Researcher: The target is a prophage protein, with this sequence: MGRQELLEYLLREIEKCGFEIFAVDILPIPAAVNVDKKLMIYNFKEASPFEIAHELIHILNKDNHRGEYFDAINPQEVRANHEALLLLWEIFEANGGTYEYFNVFVDTTDAPFELAYSIISKEYSEIHDYIVDYISYFNVLESVNIYHFLDHYHLNYCLYELAEKEFKKIFKVA

The starting minibinder is: MTEKEKEAMALIKESFDNKGFTKEQVKTLARIIDGLTDDDYIDISSADPESGKSGLRILKSLAKFLKEELKEFEKK

Modeller: All structures and outcomes here are computed rather than measured, and may not reflect real binding.

Researcher: Are the binder swaps I12V, L29K and G52N likely to reinforce the interaction?

Modeller: No, they likely undermine it severely, and no reliable pose emerges. Originally, the binder's helices set Ile12 against target Pro28, Leu29 against Phe22 and Gly52 just beside Phe70. A charged lysine may suit the hydrophobic Phe22 poorly.

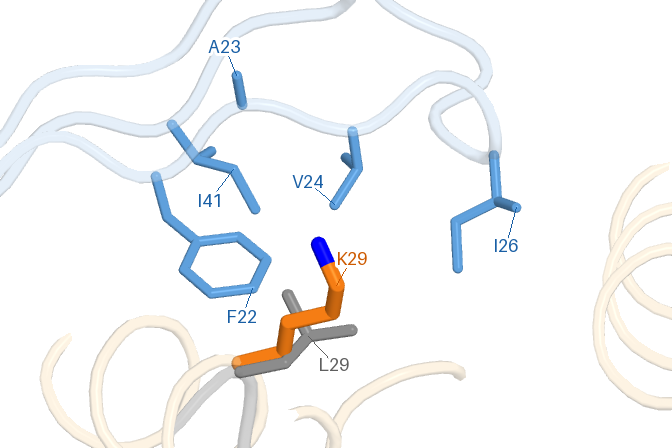
L29K laid onto the earlier pose near target Phe22 and Val24, with the old side chain gray, the new one orange and target residues blue. The close-ups each come from a single predicted structure, whose polar contacts are dashed; the text goes by what most predictions agree on, which may be fewer bonds.

Researcher: With I32A, D40S and D43F, is binding tightened or loosened?

Modeller: Greatly loosened, by the look of the prediction. In the binder's second helix, the smaller Ala32 keeps target Phe22 but loses Glu20. In the following loop, Ser40 gives up only faint contacts, while Phe43 removes a negative charge near target Glu55 and Glu77 and packs against His58. That apparently fails to compensate.

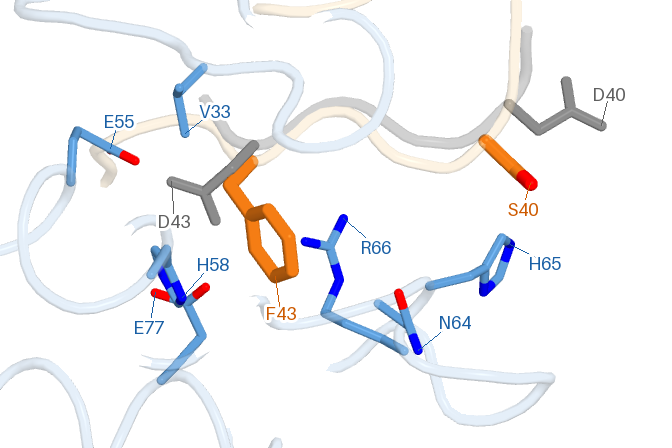
D43F and D40S near target Val33, Glu55, His58 and Arg66.

Researcher: Is the D40N, Y41K, P49G variant a gain, a loss or neutral for binding?

Modeller: A predicted gain, so it becomes the best design so far. Binder Tyr41 lay against target His65 and Arg66; Lys41 instead forms a salt bridge with Asp36. Asn40 remains peripheral, and Gly49, in the third helix, sheds most of proline's contact with target Phe70 and Asp71. The charge pair plausibly helps, though no swap is isolated.

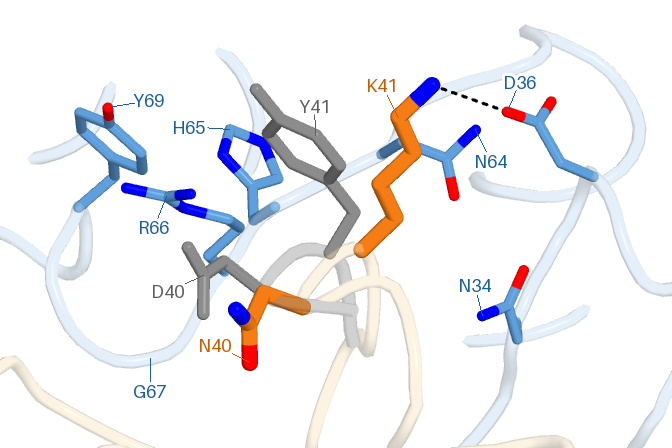
Y41K and D40N near target Asp36, His65 and Arg66.

Researcher: Do I32V, D48G and L62V weaken the interaction?

Modeller: Yes, it is predicted to weaken. Binder Val32 still meets target Phe22, loop residue Gly48 only grazes Phe70, and Val62, in the third helix, slips off Leu27. Binder Leu29 also leaves Phe22, so the shorter side chains may cover this hydrophobic surface less well.

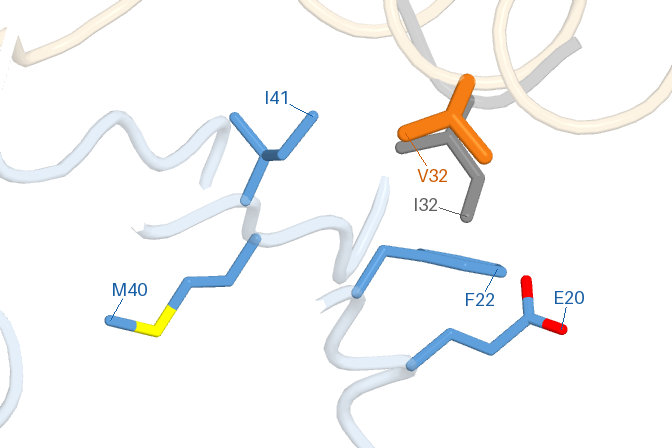
I32V near target Glu20, Phe22 and Ile41.

Researcher: Rate K19R, F21W and L59F as positive, negative or null for affinity.

Modeller: Negative, most likely. Arg19, in the binder's first helix, preserves the salt bridge to target Asp25. Phe59, in the third, extends from target Ile29 to Leu27, Ala32 and Ile41. However, loop residue Trp21 trades target Val24 and Ile26 for Phe22, and binder Phe16 leaves Ile26. The extra bulk may shift the fit.

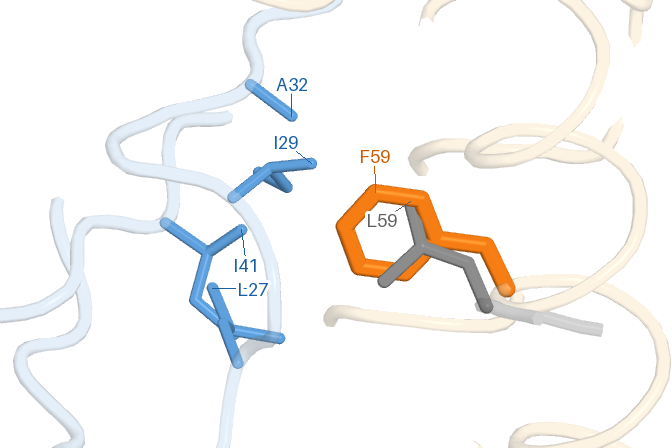
L59F among target Leu27, Ile29, Ala32 and Ile41.

Researcher: How do L29I, N40L and D48N affect the bound state?

Modeller: It is strongly destabilised in the model. Binder Ile29 adds target Val24 to its Phe22 contact, Leu40 makes a backbone hydrogen bond with Gly67, and Asn48 loses a faint touch on Phe70. Binder Phe16 and Phe21 lose some packing, but these changes hardly explain so large a drop.

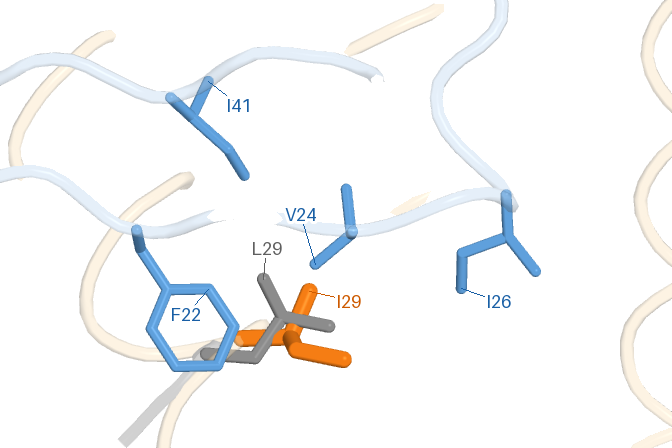
L29I near target Phe22, Val24 and Ile26.

Researcher: Are K19F, L36N and I42K likely to reinforce the interaction?

Modeller: No, they likely undermine it badly, leaving the placement uncertain. Binder Leu36, in the second helix, nestled among target Val33, Asn34, Leu39 and Ile41, while loop residue Ile42 covered Ala32. Polar replacements probably suit these largely hydrophobic sites poorly, and Phe19 cannot pair with target Asp25.

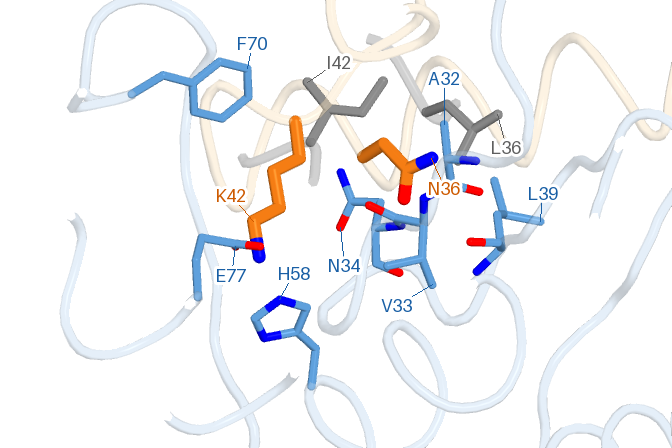
L36N and I42K laid onto the earlier pose near target Ala32, Val33 and Leu39.

Researcher: With I12L, D43S and L56M, is binding tightened or loosened?

Modeller: Loosened, going by the prediction. Binder Ser43 keeps the backbone bond to target Val33 and hydrogen-bonds to Glu55, which aspartate's charge should repel. But Leu12 only brushes target Ile26 and Pro28, where isoleucine packed. Position 56, in the third helix, makes no lasting contact either way.

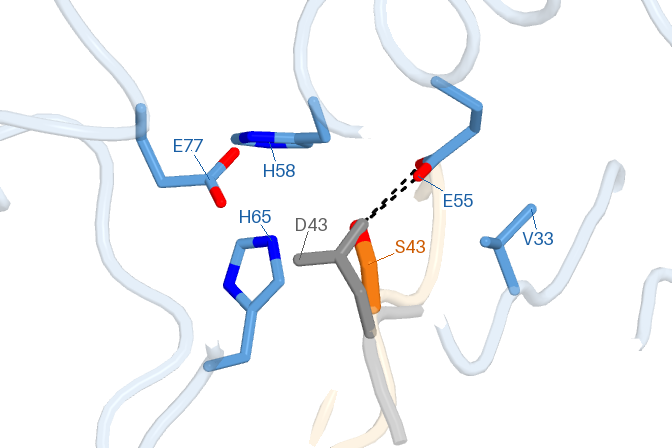
D43S near target Val33, Glu55 and His65.

Researcher: Is the K41L, I58Y, L62I variant a gain, a loss or neutral?

Modeller: A large predicted loss. Binder Leu41 exchanges the salt bridge to target Asp36 for a backbone bond to Asn34. In the third helix, Tyr58 stays on target Pro28 and Ile62 grazes it. Binder Phe16 and Phe21 both leave target Ile26, so lost packing may compound the lost charge pair.

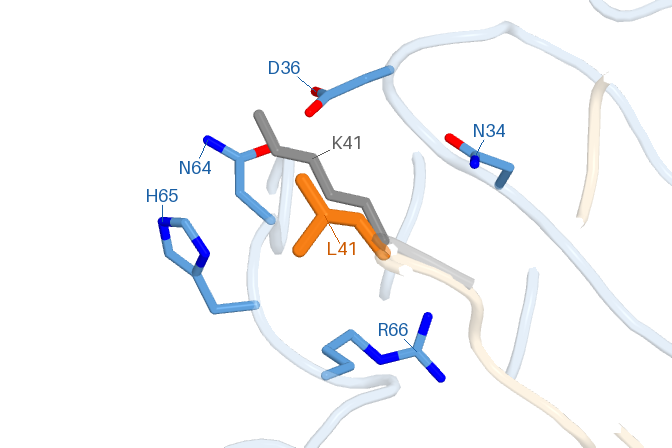
K41L near target Asn34, Asp36 and His65.

Researcher: Do L36Y, D38Q and D43N weaken the interaction?

Modeller: Yes, it is predicted to weaken sharply, with no dependable pose. Tyrosine may be too large for binder Leu36's site beside target Leu39 and Ile41. Neutral Gln38 cannot keep the second helix's salt bridge to target Lys37, and any relief of repulsion by Asn43 seems insufficient.

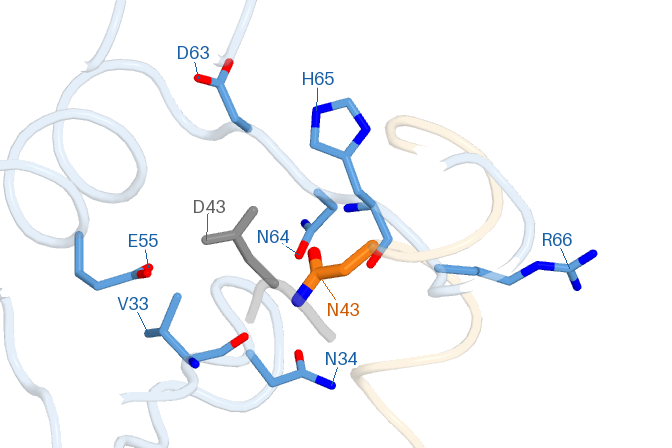
D43N laid onto the earlier pose near target Val33, Glu55 and His65.

Researcher: Rate I12A, L59M and L62Y for affinity.

Modeller: Strongly negative, most likely. Binder Met59 spreads from target Ile29 onto Leu27 and Pro28, and Tyr62 hydrogen-bonds to the Ile26 backbone. Yet Ala12 and Phe16 lose their packing on target Ile26, and Thr28 leaves Phe22. The new contacts may come at the expense of established ones.

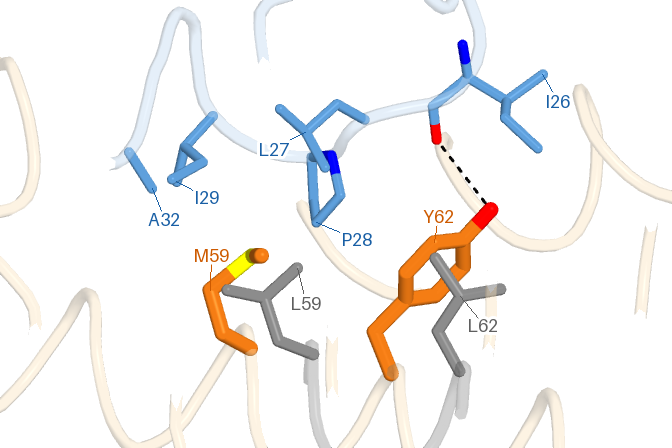
L59M and L62Y beside target Ile26, Leu27, Pro28 and Ile29.

Researcher: What is the impact of K19Q, R31K and I33L on the bound state?

Modeller: It is predicted to be greatly destabilised. Binder Gln19 reduces the salt bridge with target Asp25 to a hydrogen bond. In the second helix, Lys31 loses arginine's bridge to target Glu20, while Leu33 still meets Ile41. The missing charge pairs are a plausible cause.

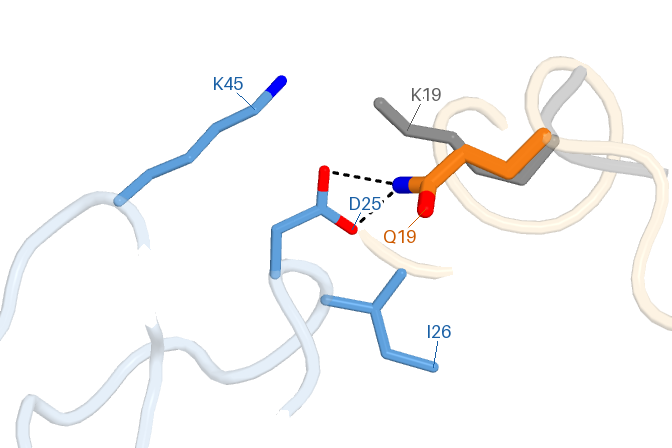
K19Q near target Asp25, Ile26 and Lys45.

Researcher: Are K41Y, D43Y and G49I likely to reinforce the interaction?

Modeller: No, they likely undermine it. Binder Tyr43 gains hydrogen bonds to target Gln76 and the Asn64 backbone, and Ile49 rests on Phe70. But Tyr41 merely packs against target Asp36, Asn64 and His65, again suggesting that lysine's salt bridge is worth keeping.

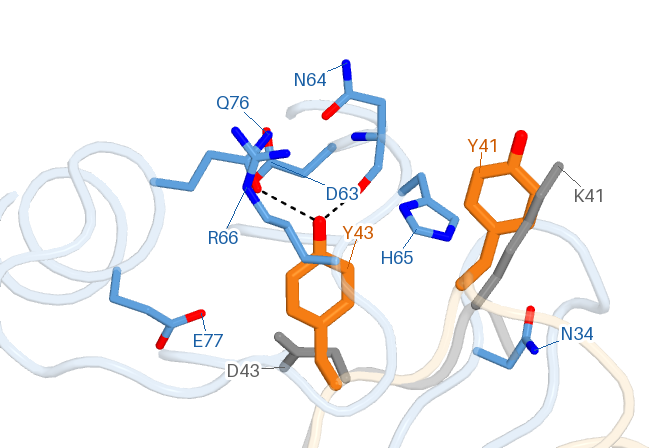
D43Y and K41Y near target Asn64, His65 and Gln76.

Researcher: With I12T, G52K and L56Y, is binding tightened or loosened?

Modeller: Seemingly neither, in the prediction, so these swaps are not kept. Where glycine only skimmed target Phe70, binder Lys52 lies against it and forms a salt bridge with Glu77. Tyr56 reaches target Gly67 and Phe70, while Thr12 retreats from Ile26 and Pro28. Gains and losses may cancel.

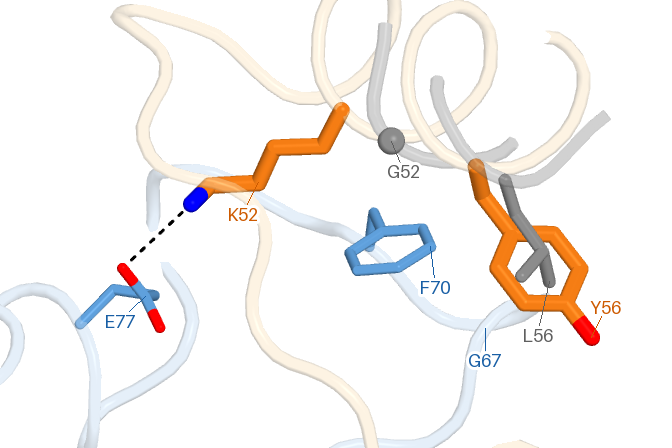
G52K and L56Y near target Gly67, Phe70 and Glu77.

Researcher: Is the F21S, D43F, A47M variant a gain, a loss or neutral?

Modeller: A predicted loss. Binder Ser21 abandons phenylalanine's packing on target Val24 and Ile26, and loop residue Met47 only grazes Ala72. Phe43 spreads across target Val33, His58 and His65, but an aromatic ring here again brings no net benefit alongside other swaps.

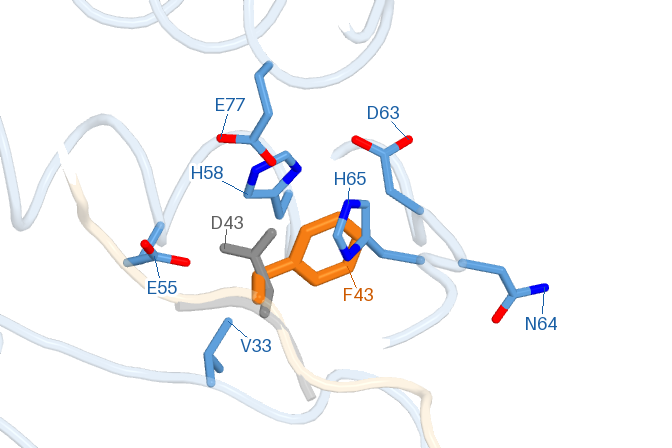
D43F near target Val33, His58 and His65.

Researcher: Do I44T, G49N and L62I weaken the interaction?

Modeller: Yes, the model has it weakening greatly. Binder loop residue Ile44 spanned target Ile29 and Phe70; the smaller, more polar threonine keeps only Ile29. Asn49 hydrogen-bonds to the target's Phe70 backbone, and Ile62 remains marginal. Binder Phe16 and Phe21 leave target Ile26, so thinner hydrophobic packing may be responsible.

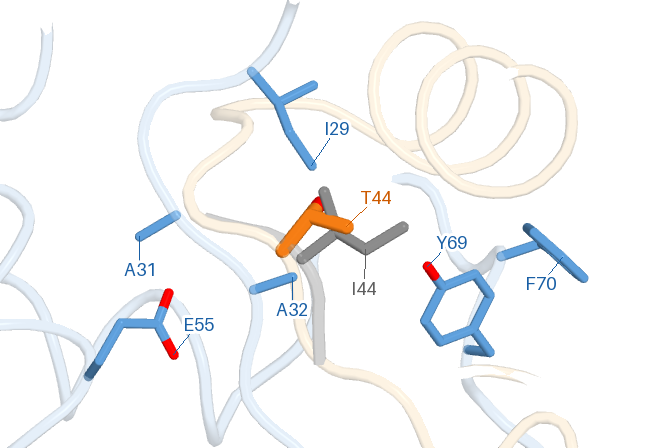
I44T near target Ile29, Ala32 and Phe70.

Researcher: Rate L36F, S46I and L62E for affinity.

Modeller: Strongly negative, most likely, and the binder cannot be placed reliably. Phe36 may crowd leucine's site by target Leu39 and Ile41. In the loop, Ile46 lacks the hydroxyl that serine offered target Glu51, and Glu62 would put a charge near the hydrophobic Leu27.

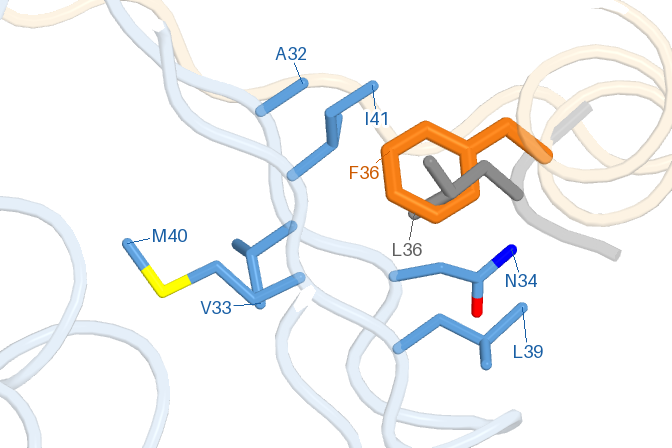
L36F laid onto the earlier pose near target Val33, Leu39 and Ile41.

Researcher: How do S15K, G49D and G52K affect the bound state?

Modeller: It is predicted to be stabilised, so these swaps are kept. Lys15, in the binder's first helix, packs on target Ile26, which serine only brushed. Asp49 adds packing on target Phe70 and Asp71 and hydrogen-bonds to the Asp71 and Ala72 backbone, despite the nearby like charge. Lys52 again lies on Phe70 and pairs with Glu77. It also appeared in a neutral variant, so it cannot take sole credit.

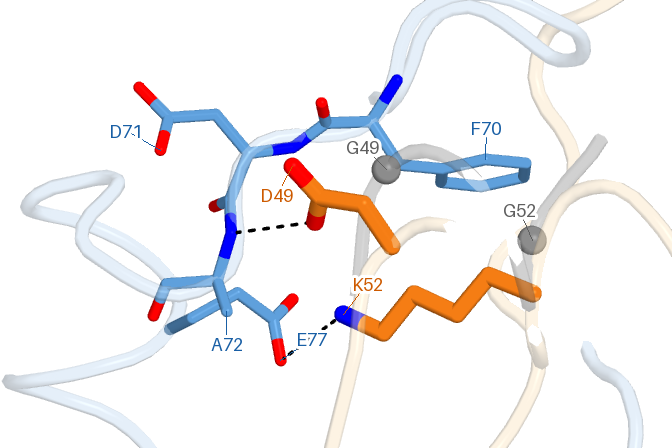
G49D and G52K near target Phe70, Asp71, Ala72 and Glu77.

Researcher: Which design is best overall?

Modeller: The one carrying S15K, D40N, Y41K, P49D and G52K relative to the start, whose interface is confidently predicted: MTEKEKEAMALIKEKFDNKGFTKEQVKTLARIIDGLTDDNKIDISSADDESKKSGLRILKSLAKFLKEELKEFEKK

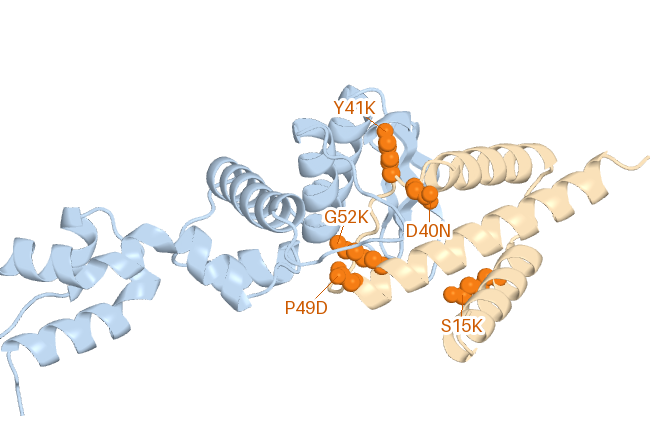
The final complex, with the target pale blue, the binder pale orange and side chains that differ from the start as orange spheres.

Researcher: What does this target want from a binder?

Modeller: The predictions favor a hydrophobic centre of well-fitted side chains. Binder Leu36 sits among target Val33, Leu39 and Ile41, Leu29 and Ile32 cover Phe22, Ile12 and Ile58 meet Pro28, and Ile44 and Leu59 meet Ile29. The binder's loop adds backbone bonds from Asp43 to target Val33 and from Ser45 to Ala31.

Around this, they favor complementary charges: binder Lys19, Arg31, Lys41 and Lys52 against target Asp25, Glu20, Asp36 and Glu77, respectively, and binder Asp38 against Lys37. Long lysines at 15 and 52 also supply packing, while Asp49 bonds to the target's backbone.

They argue against polar or aromatic replacements for binder Leu36, trimming hydrophobic contacts, breaking salt bridges, and adding bulk just to touch more surface. Even binder Asp43, despite its acidic neighbours on the target, is never replaced in an improved variant. Because the swaps come in groups, each preference remains an inference.